Reshaping a minibinder against a bacterial sensory transduction regulator

The surface this binder covers is a set of beta strands with loops alongside, part of a bacterial sensory transduction regulator from Phascolarctobacterium. It mixes nonpolar side chains with acidic and basic ones, and the 63-residue minibinder lays two helices across it.

Target sequence: MMNKKAEVYQKFLEENKINWSDVFEVPKADEVPEESFMHPVVFRSAIGIQGQNLPTMLVIDDSIYVMLQVRVGAGLVKEANKAAVLEHLNALNENYKVFKYYADEAGNIIIESCIPSTDDQFVPQMIHAVIDVIVDHLNSEYPKLMKAVWAE

Starting binder: EKEYSEIAKEVVKLYYRIEKLLGVFNDRPFYRFLSRLMFADEKTRESMLRKFKRKYRRLRRQQ

Co-folded model of the target and the binder:
């Protein structure tokens, strides 16, 4: 069963003719108590940046947190470039309000934004405003980040 | 993508079972796991499934 915010978001997509390509309802395992299960729903798409399609996902659940992620690059962080890349990501994190970068265990570079929203205050347009900020940021900063990735 | 969804569902169920056996259910590691699962290709998801099955069987024996 899709949570309330995810249902609102899906209707918003349909009404605005936005092609958010995939929906994955995270299953409940029997071992998880009903009262602990947050009914997460993952919406997947991509954003176009500098001729690349960057995979994007949005997780909406019963919590007050909507989680947006963009995979900026897969497997880009290696031992040889790790220090330079992490320093670059830290500098970007200092200068921007609405998102953070991190490198995951597989060396992927991720942008993440947590958008607080209760059921009563859920505004799908806010998610897309954040996406627009990320798109504008990446159109400006993606080449410099890639330069740091390959400098080593 | 229907086969990817079924593999992904099975991996999620094993994740919960492992977390319950370890006594550590925590939303931040779950979101990190979910990110890796959802961005993974089919090969990686199959690998995750095999690893989680092995981990689950080992932990269950230690109970």
């Amino acid at each position: 069963m899709m949570n309330k915010k995810a249902e609102v978001y899906q209707k918003f997509l349909e009404e605005n003719k936005i092609n958010w390509s995939d929906v994955f309802e995270v299953p409940k395992a029997d071992e998880v108590p009903e009262e602990s299960f947050m009914h997460p729903v993952v919406f997947r798409s991509a954003i176009g940046i500098q001729g690349q399609n960057l995979p994007t996902m949005l997780v909406i659940d019963d919590s007050i947190y909507v989680m947006l992620q963009v995979r900026v690059g897969a497997g880009l962080v290696k031992e040889a470039n790790k220090a330079a890349v992490l320093e670059h990501l830290n500098a970007l994190n200092e200068n921007y309000k609405v998102f953070k970068y991190y490198a995951d265990e597989a060396g992927n570079i991720i942008i993440e934004s947590c958008i607080p929203s209760t059921d009563d205050q859920f505004v799908p347009q806010m998610i897309h405003a954040v996406i627009d900020v990320i798109v504008d940021h990446l159109n400006s900063e993606y080449p410099k980040l890639m330069k740091a990735v390959w400098a080593e | 993508e229907k086969e990817y969804s079924e593999i992904a569902k099975e991996v999620v169920k094993l994740y919960y079972r492992i977390e319950k056996l370890l006594g550590v259910f925590n939303d931040r590691p779950f979101y990190r796991f979910l990110s890796r699962l959802m961005f993974a290709d089919e090969k990686t998801r199959e690998s995750m499934l095999r690893k989680f099955k092995r981990k689950y069987r080992r932990l269950r024996r230690q109970q």

Every structure here is a prediction, and every binding outcome is computed from those structures rather than measured. Each trial alters the running best and is compared with it. Substitutions are always in the binder.

Trial 1 puts aspartate in place of Glu1, methionine in place of Arg17, tryptophan in place of Tyr31 and lysine in place of Met38, which makes the binder's predicted binding far worse. No reliable pose emerges. Met38 normally rests on the target's Phe24, Val42 and Met57, so burying a charge there is a plausible culprit, though the four changes cannot be separated.

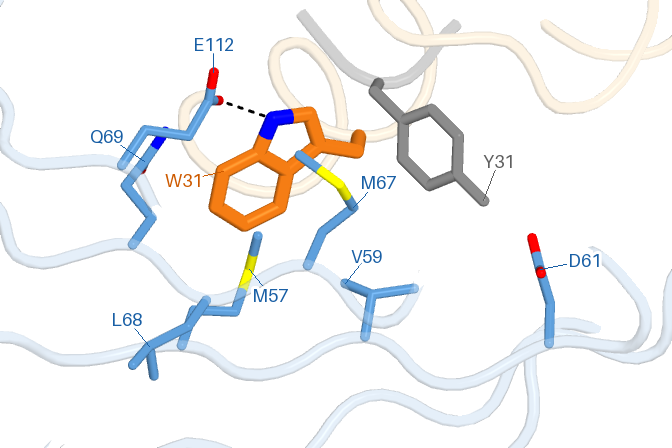
Tryptophan in place of Tyr31 near the target's Val59, Asp61 and Met67, with the old side chain gray, the new one orange and target residues blue. Here and below, any dashes link polar atoms that lie close in one sampled model; a bond that most other predictions lack is treated as absent in the text.

In trial 2, arginine in place of Lys9 keeps predicted binding steady. Both side chains lie against the target's Phe24 and Pro27 from the first helix, and their similar carbon stems probably do the same job. A tie leaves the running best unchanged.

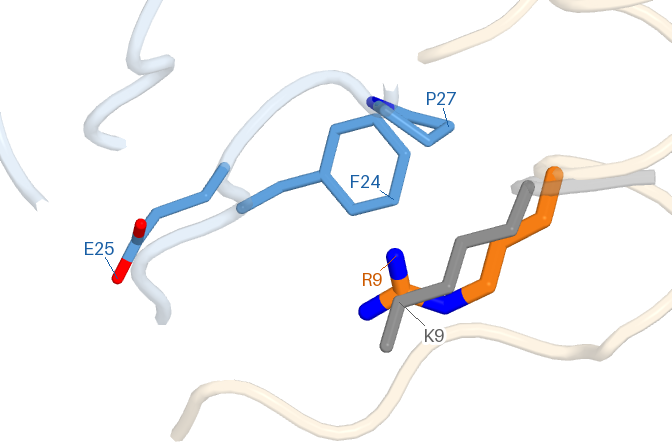
Arginine in place of Lys9, with the target's Phe24, Glu25 and Pro27.

With asparagine in place of Tyr31 in trial 3, predicted affinity falls below the running best. The tyrosine, on the second helix, covers the target's Val59 and Met67 and hydrogen bonds to its Asp61. The variant's pose is uncertain, but a short polar side chain probably leaves that greasy patch poorly covered.

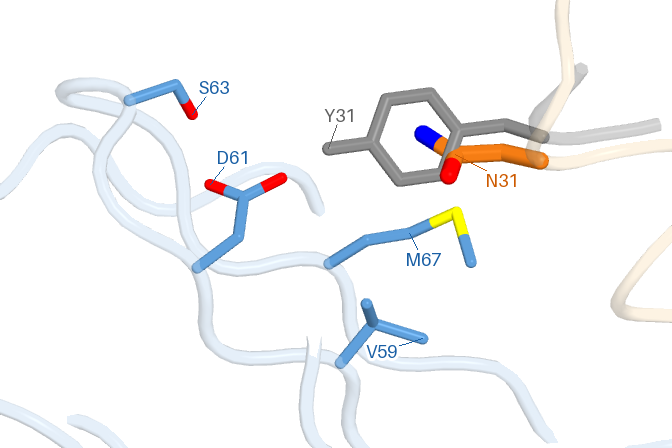
Asparagine in place of Tyr31, with the target's Val59, Asp61 and Met67.

Trial 4 combines glycine in place of Ala8, lysine in place of Arg17, phenylalanine in place of Leu34 and methionine in place of Arg45, and the binder is predicted to bind worse. It finds no dependable placement. Glycine could loosen the helix where Ala8 touches the target's Phe24, and a ring could crowd Leu34's spot against the target's Val26, Val42 and Val59.

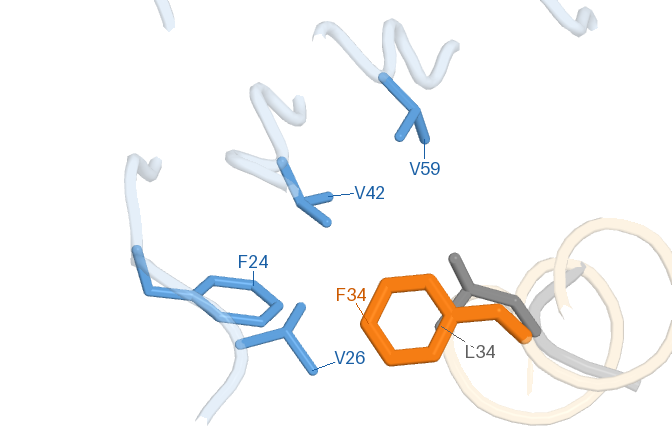
Phenylalanine in place of Leu34, with the target's Phe24, Val26, Val42 and Val59.

In trial 5, tyrosine in place of Arg32 and glutamine in place of Arg36 lower predicted binding. Arg32 only grazes the target's Tyr102, while Arg36 forms a salt bridge with its Glu105. With two changes and no trustworthy pose, the cause stays open.

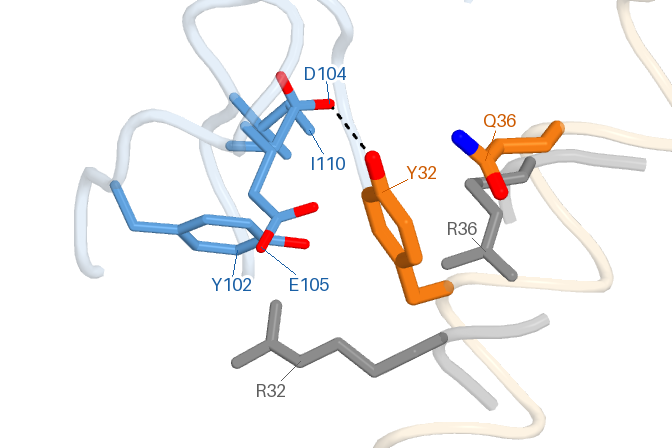
Tyrosine in place of Arg32 and glutamine in place of Arg36, near the target's Tyr102 and Glu105.

Trial 6 brings tryptophan in place of Tyr16, lysine in place of Arg17, valine in place of Arg28 and glutamate in place of Leu34, and modelled affinity diminishes. The pose is unresolved. Valine cannot keep Arg28's salt bridge to the target's Glu112, and glutamate brings a charge to the target valines under Leu34. Either might contribute, as might extra bulk at position 16.

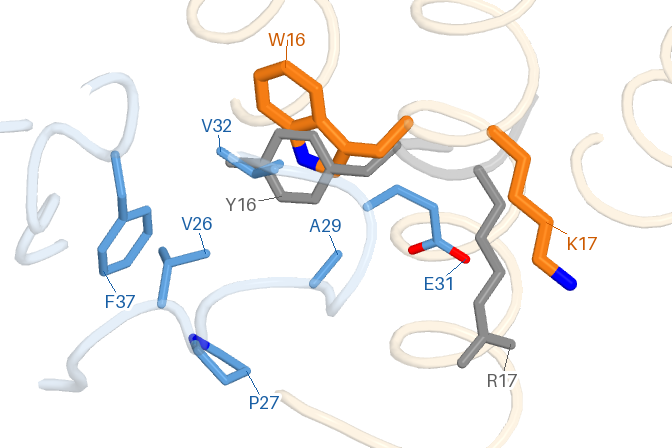
Tryptophan in place of Tyr16 and lysine in place of Arg17, near the target's Ala29, Glu31 and Val32.

Alanine in place of Arg17, in trial 7, leaves the binder predicted to bind about as before. The salt bridge to the target's Glu31 disappears, as does the one from binder Arg28 to target Glu112. Neither seems essential, perhaps because water competes well for charges at the edge of an interface.

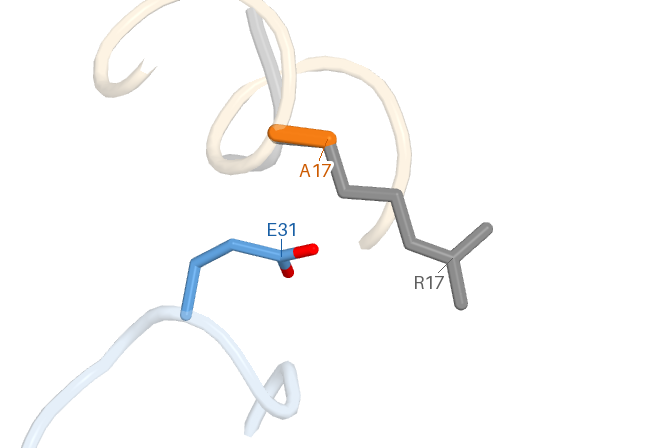
Alanine in place of Arg17, with the target's Glu31.

In trial 8, tyrosine in place of Lys20 and tyrosine in place of Leu34 reduce computed binding. Lys20 lies against the target's Glu31 and Leu34 against its valines, but the variant cannot be placed with confidence. All three replacements for Leu34 have now accompanied a decline, although none is tested alone.

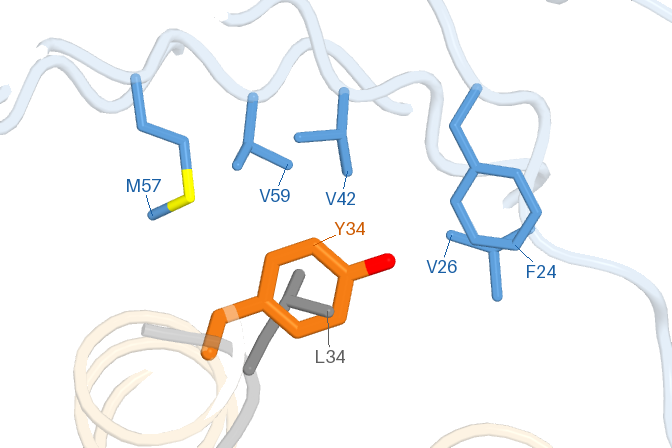
Tyrosine in place of Leu34, with the target's Val26, Val42 and Val59.

With glutamate in place of Ser35 in trial 9, expected affinity drops. The small serine hydrogen bonds to the target's Gln69 from the middle of the second helix. No clear pose survives, which suggests that a longer, charged side chain fits poorly here.

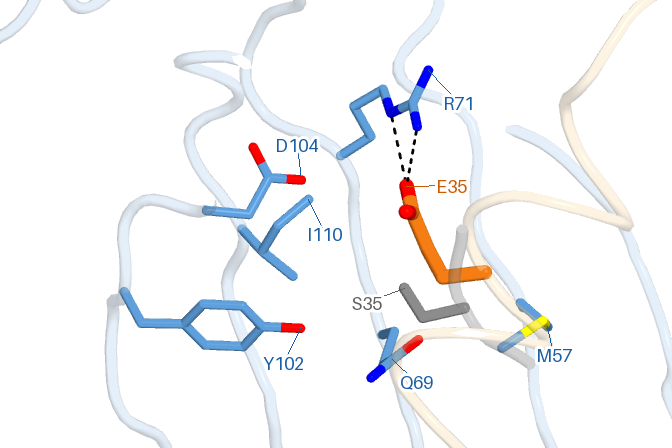
Glutamate in place of Ser35, with the target's Met57, Gln69 and Arg71.

Trial 10 puts arginine in place of Glu1, and the modelled binder holds the target about equally well. Glu1 pairs with the target's Arg44 but also sits near the like charge of its Asp22. Arginine gives up both and only brushes the target's Ser21, so the attraction and repulsion may have roughly cancelled.

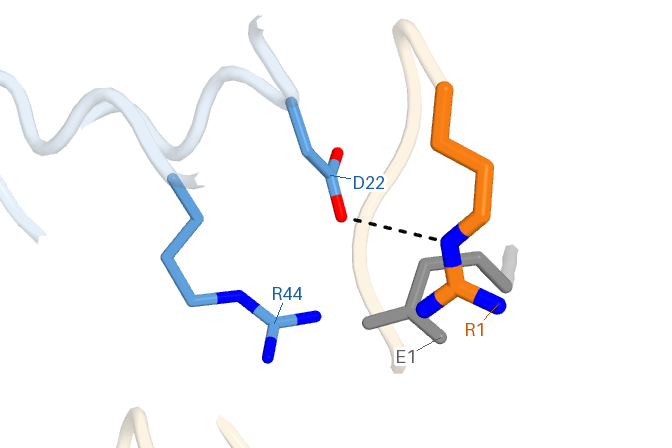
Arginine in place of Glu1 near the target's Asp22 and Arg44, with the old binder laid onto the new pose.

In trial 11, methionine in place of Glu1 holds predicted binding level. It makes no lasting contact, and the salt bridge from binder Arg36 to target Glu105 also goes. This end of the binder appears to contribute little.

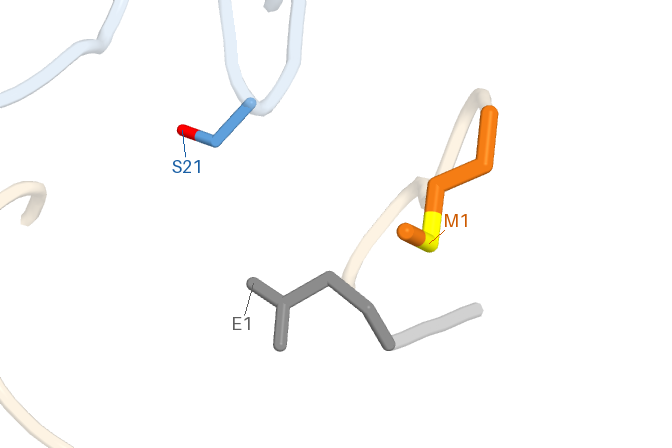
Methionine in place of Glu1 near the target's Ser21, with the old binder laid onto the new pose.

With phenylalanine in place of Met38 in trial 12, computed affinity slips below the running best. Methionine settles against the target's Phe24, Val42 and Met57, and its backbone hydrogen bonds to the target's Arg44. The variant has no convincing pose, so a stiffer side chain may be hard to seat in this particular design.

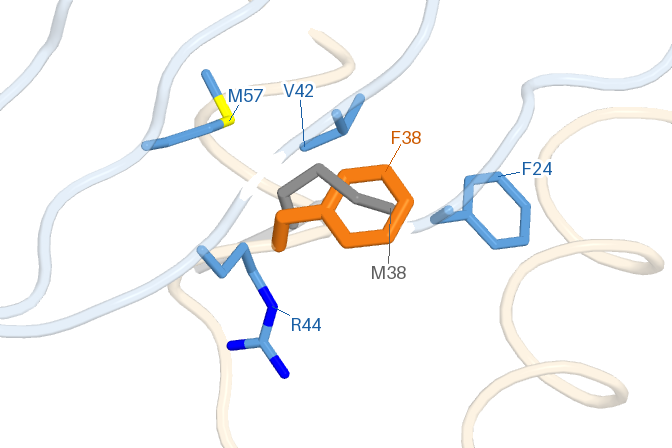
Phenylalanine in place of Met38, with the target's Phe24, Val42, Arg44 and Met57.

Trial 13 pairs tryptophan in place of Tyr31 with glutamine in place of Ser35, making predicted binding worse. Both enlarge residues a helical turn apart, facing the target's Met67 and Gln69 respectively. Crowding is a reasonable guess, but the pose is too uncertain to show it.

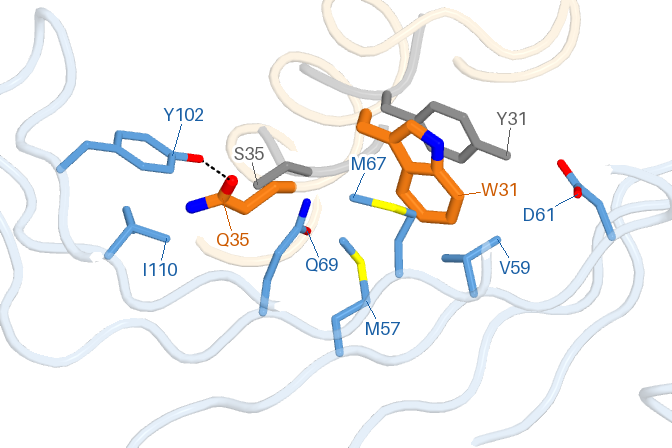
Tryptophan in place of Tyr31 and glutamine in place of Ser35, near the target's Val59, Met67 and Gln69.

In trial 14, glutamine in place of Tyr16 raises predicted binding. Like tyrosine, it rests on the target's Ala29 and Val32, but it adds hydrogen bonds to the backbone of Pro27 and Ala29 in that loop. Loops often leave backbone groups unpaired, and an amide that satisfies them probably explains the gain. This design becomes the running best.

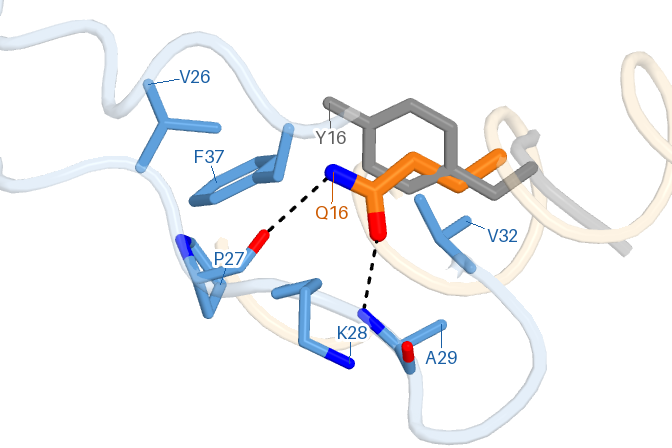
Glutamine in place of Tyr16, with the target's Pro27, Ala29 and Val32.

With lysine in place of Gln16 and phenylalanine in place of Tyr56 in trial 15, modelled affinity falls far below the running best, and the pose is lost. Tyr56, on the third helix, scarcely reaches the target's Glu31. That makes the loss of glutamine's backbone hydrogen bonds the likelier cause, though it is not isolated.

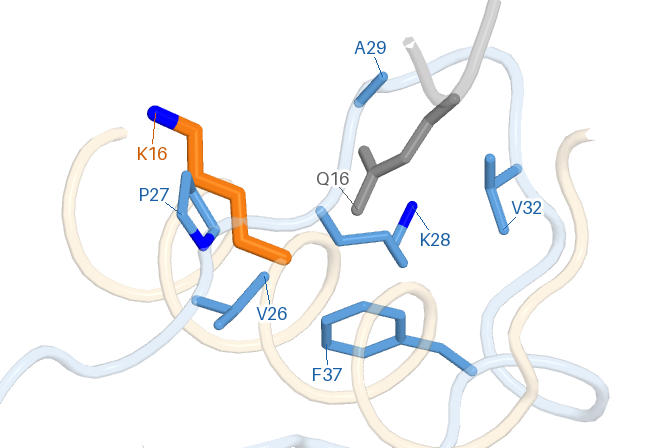
Lysine in place of Gln16 near the target's Pro27, Ala29 and Val32, with the variant laid onto the earlier design's pose.

Trial 16 puts valine in place of Lys20 and phenylalanine in place of Met38, and the binder is predicted to bind better. Valine sits against the target's Glu31 and Val32, where lysine had become only a glancing contact. Phenylalanine keeps methionine's partners, the target's Phe24, Val42, Arg44 and Met57. The same ring hurt the prediction in trial 12, so its effect may depend on Gln16 or Val20, or valine may supply the gain. Both substitutions carry forward.

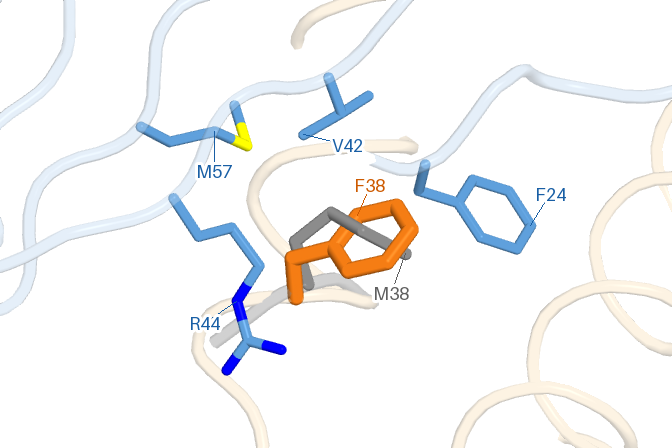
Phenylalanine in place of Met38, with the target's Phe24, Val42, Arg44 and Met57.

In trial 17, asparagine in place of Ser5, arginine in place of Lys9, isoleucine in place of Val12 and phenylalanine in place of Tyr31 lift computed binding. Asn5 and Ile12 both make new packing contact with the target's Phe24, while Arg9 keeps lysine's contacts. Tyr31 had already lost its hydrogen bond to the target's Asp61 and lay against Met67 and Glu112. Phenylalanine instead covers the target's Met57, Val59, Met67 and Gln69, although binder Leu34 loses touch with target Val42 and Val59. Better nonpolar packing is a likely explanation, with no single change proven responsible. All four are kept.

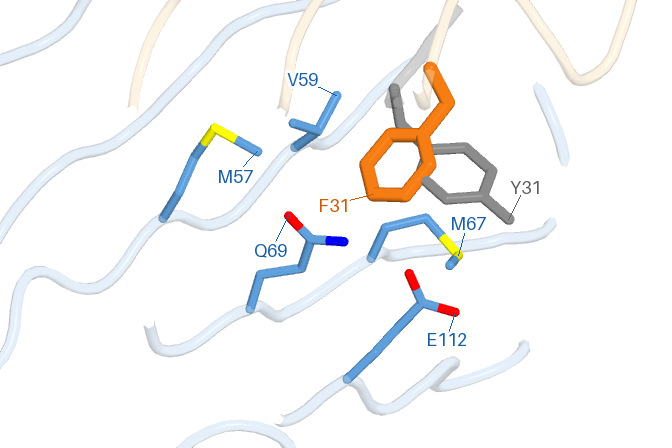
Phenylalanine in place of Tyr31, with the target's Met57, Val59, Met67 and Gln69.

Trial 18 brings asparagine in place of Phe25, serine in place of Asn26, leucine in place of Phe31 and leucine in place of Phe52, and predicted affinity is retained. Position 25 lets go of the target's Val32, Leu31 packs only against the target's Met67, and positions 26 and 52 have little or no contact either way. The contacts do not explain why this thinner packing costs so little. The running best stands.

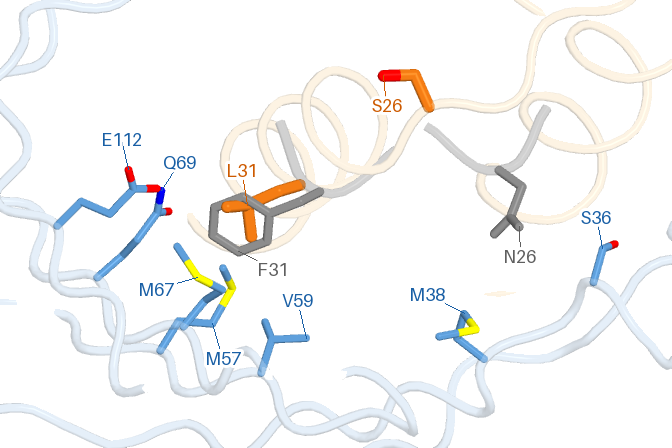
Leucine in place of Phe31 and serine in place of Asn26, near the target's Ser36, Val59 and Met67.

Leucine in place of Arg32, in trial 19, makes the binder bind better in the prediction. By now Arg32 hydrogen bonds to the target's Tyr102 and pairs with its Glu112, but sits close to its positive Lys100. Leucine merely skims Tyr102, and binder Arg28 takes over the Glu112 salt bridge, also near Lys100. The gain may come from that rearrangement more than from leucine's own contacts. The substitution is kept.

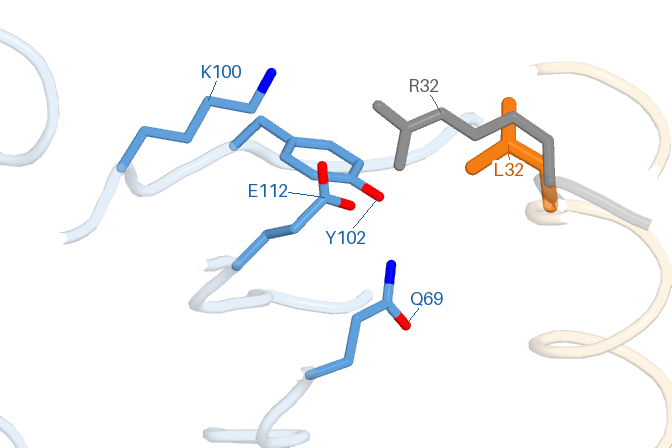
Leucine in place of Arg32, with the target's Lys100, Tyr102 and Glu112.

The design from trial 19 is the overall best, with a confidently modelled interface and far better predicted binding than the start. It carries Asn5, Arg9, Ile12, Gln16, Val20, Phe31, Leu32 and Phe38.

Final binder: EKEYNEIAREVIKLYQRIEVLLGVFNDRPFFLFLSRLFFADEKTRESMLRKFKRKYRRLRRQQ

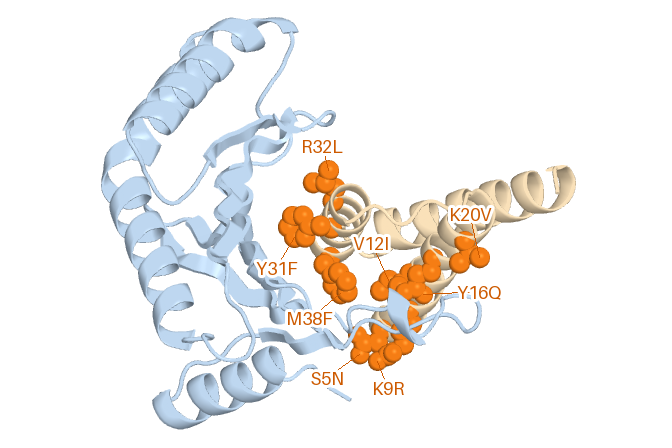
The whole final complex, with the target pale blue, the binder pale orange and side chains that differ from the start as orange spheres.

The predictions favor a first helix that covers the target's Phe24, Val26 and Pro27 with side chains like Ile12 and the stem of Arg9. Further along, they favor glutamine at binder position 16 to hydrogen bond with the loop backbone, with a compact nonpolar residue at 20 beside the target's Val32.

On the second helix, they favor phenylalanine or leucine at 31 over the target's Met67, leucine at 32 and 34, and a small serine at 35 facing the target's Gln69 and Arg71. Position 38 suits a nonpolar residue, with the choice of methionine or phenylalanine depending on the rest of the design. Phe39, never varied, stays against the target's Pro55 and Met57. The salt bridges from binder positions 1, 17 and 36 appear dispensable. The models argue against asparagine at 31 and glutamate at 35 and, less firmly, against lysine at 16 or 38, tryptophan at 31, and rings or charge at 34.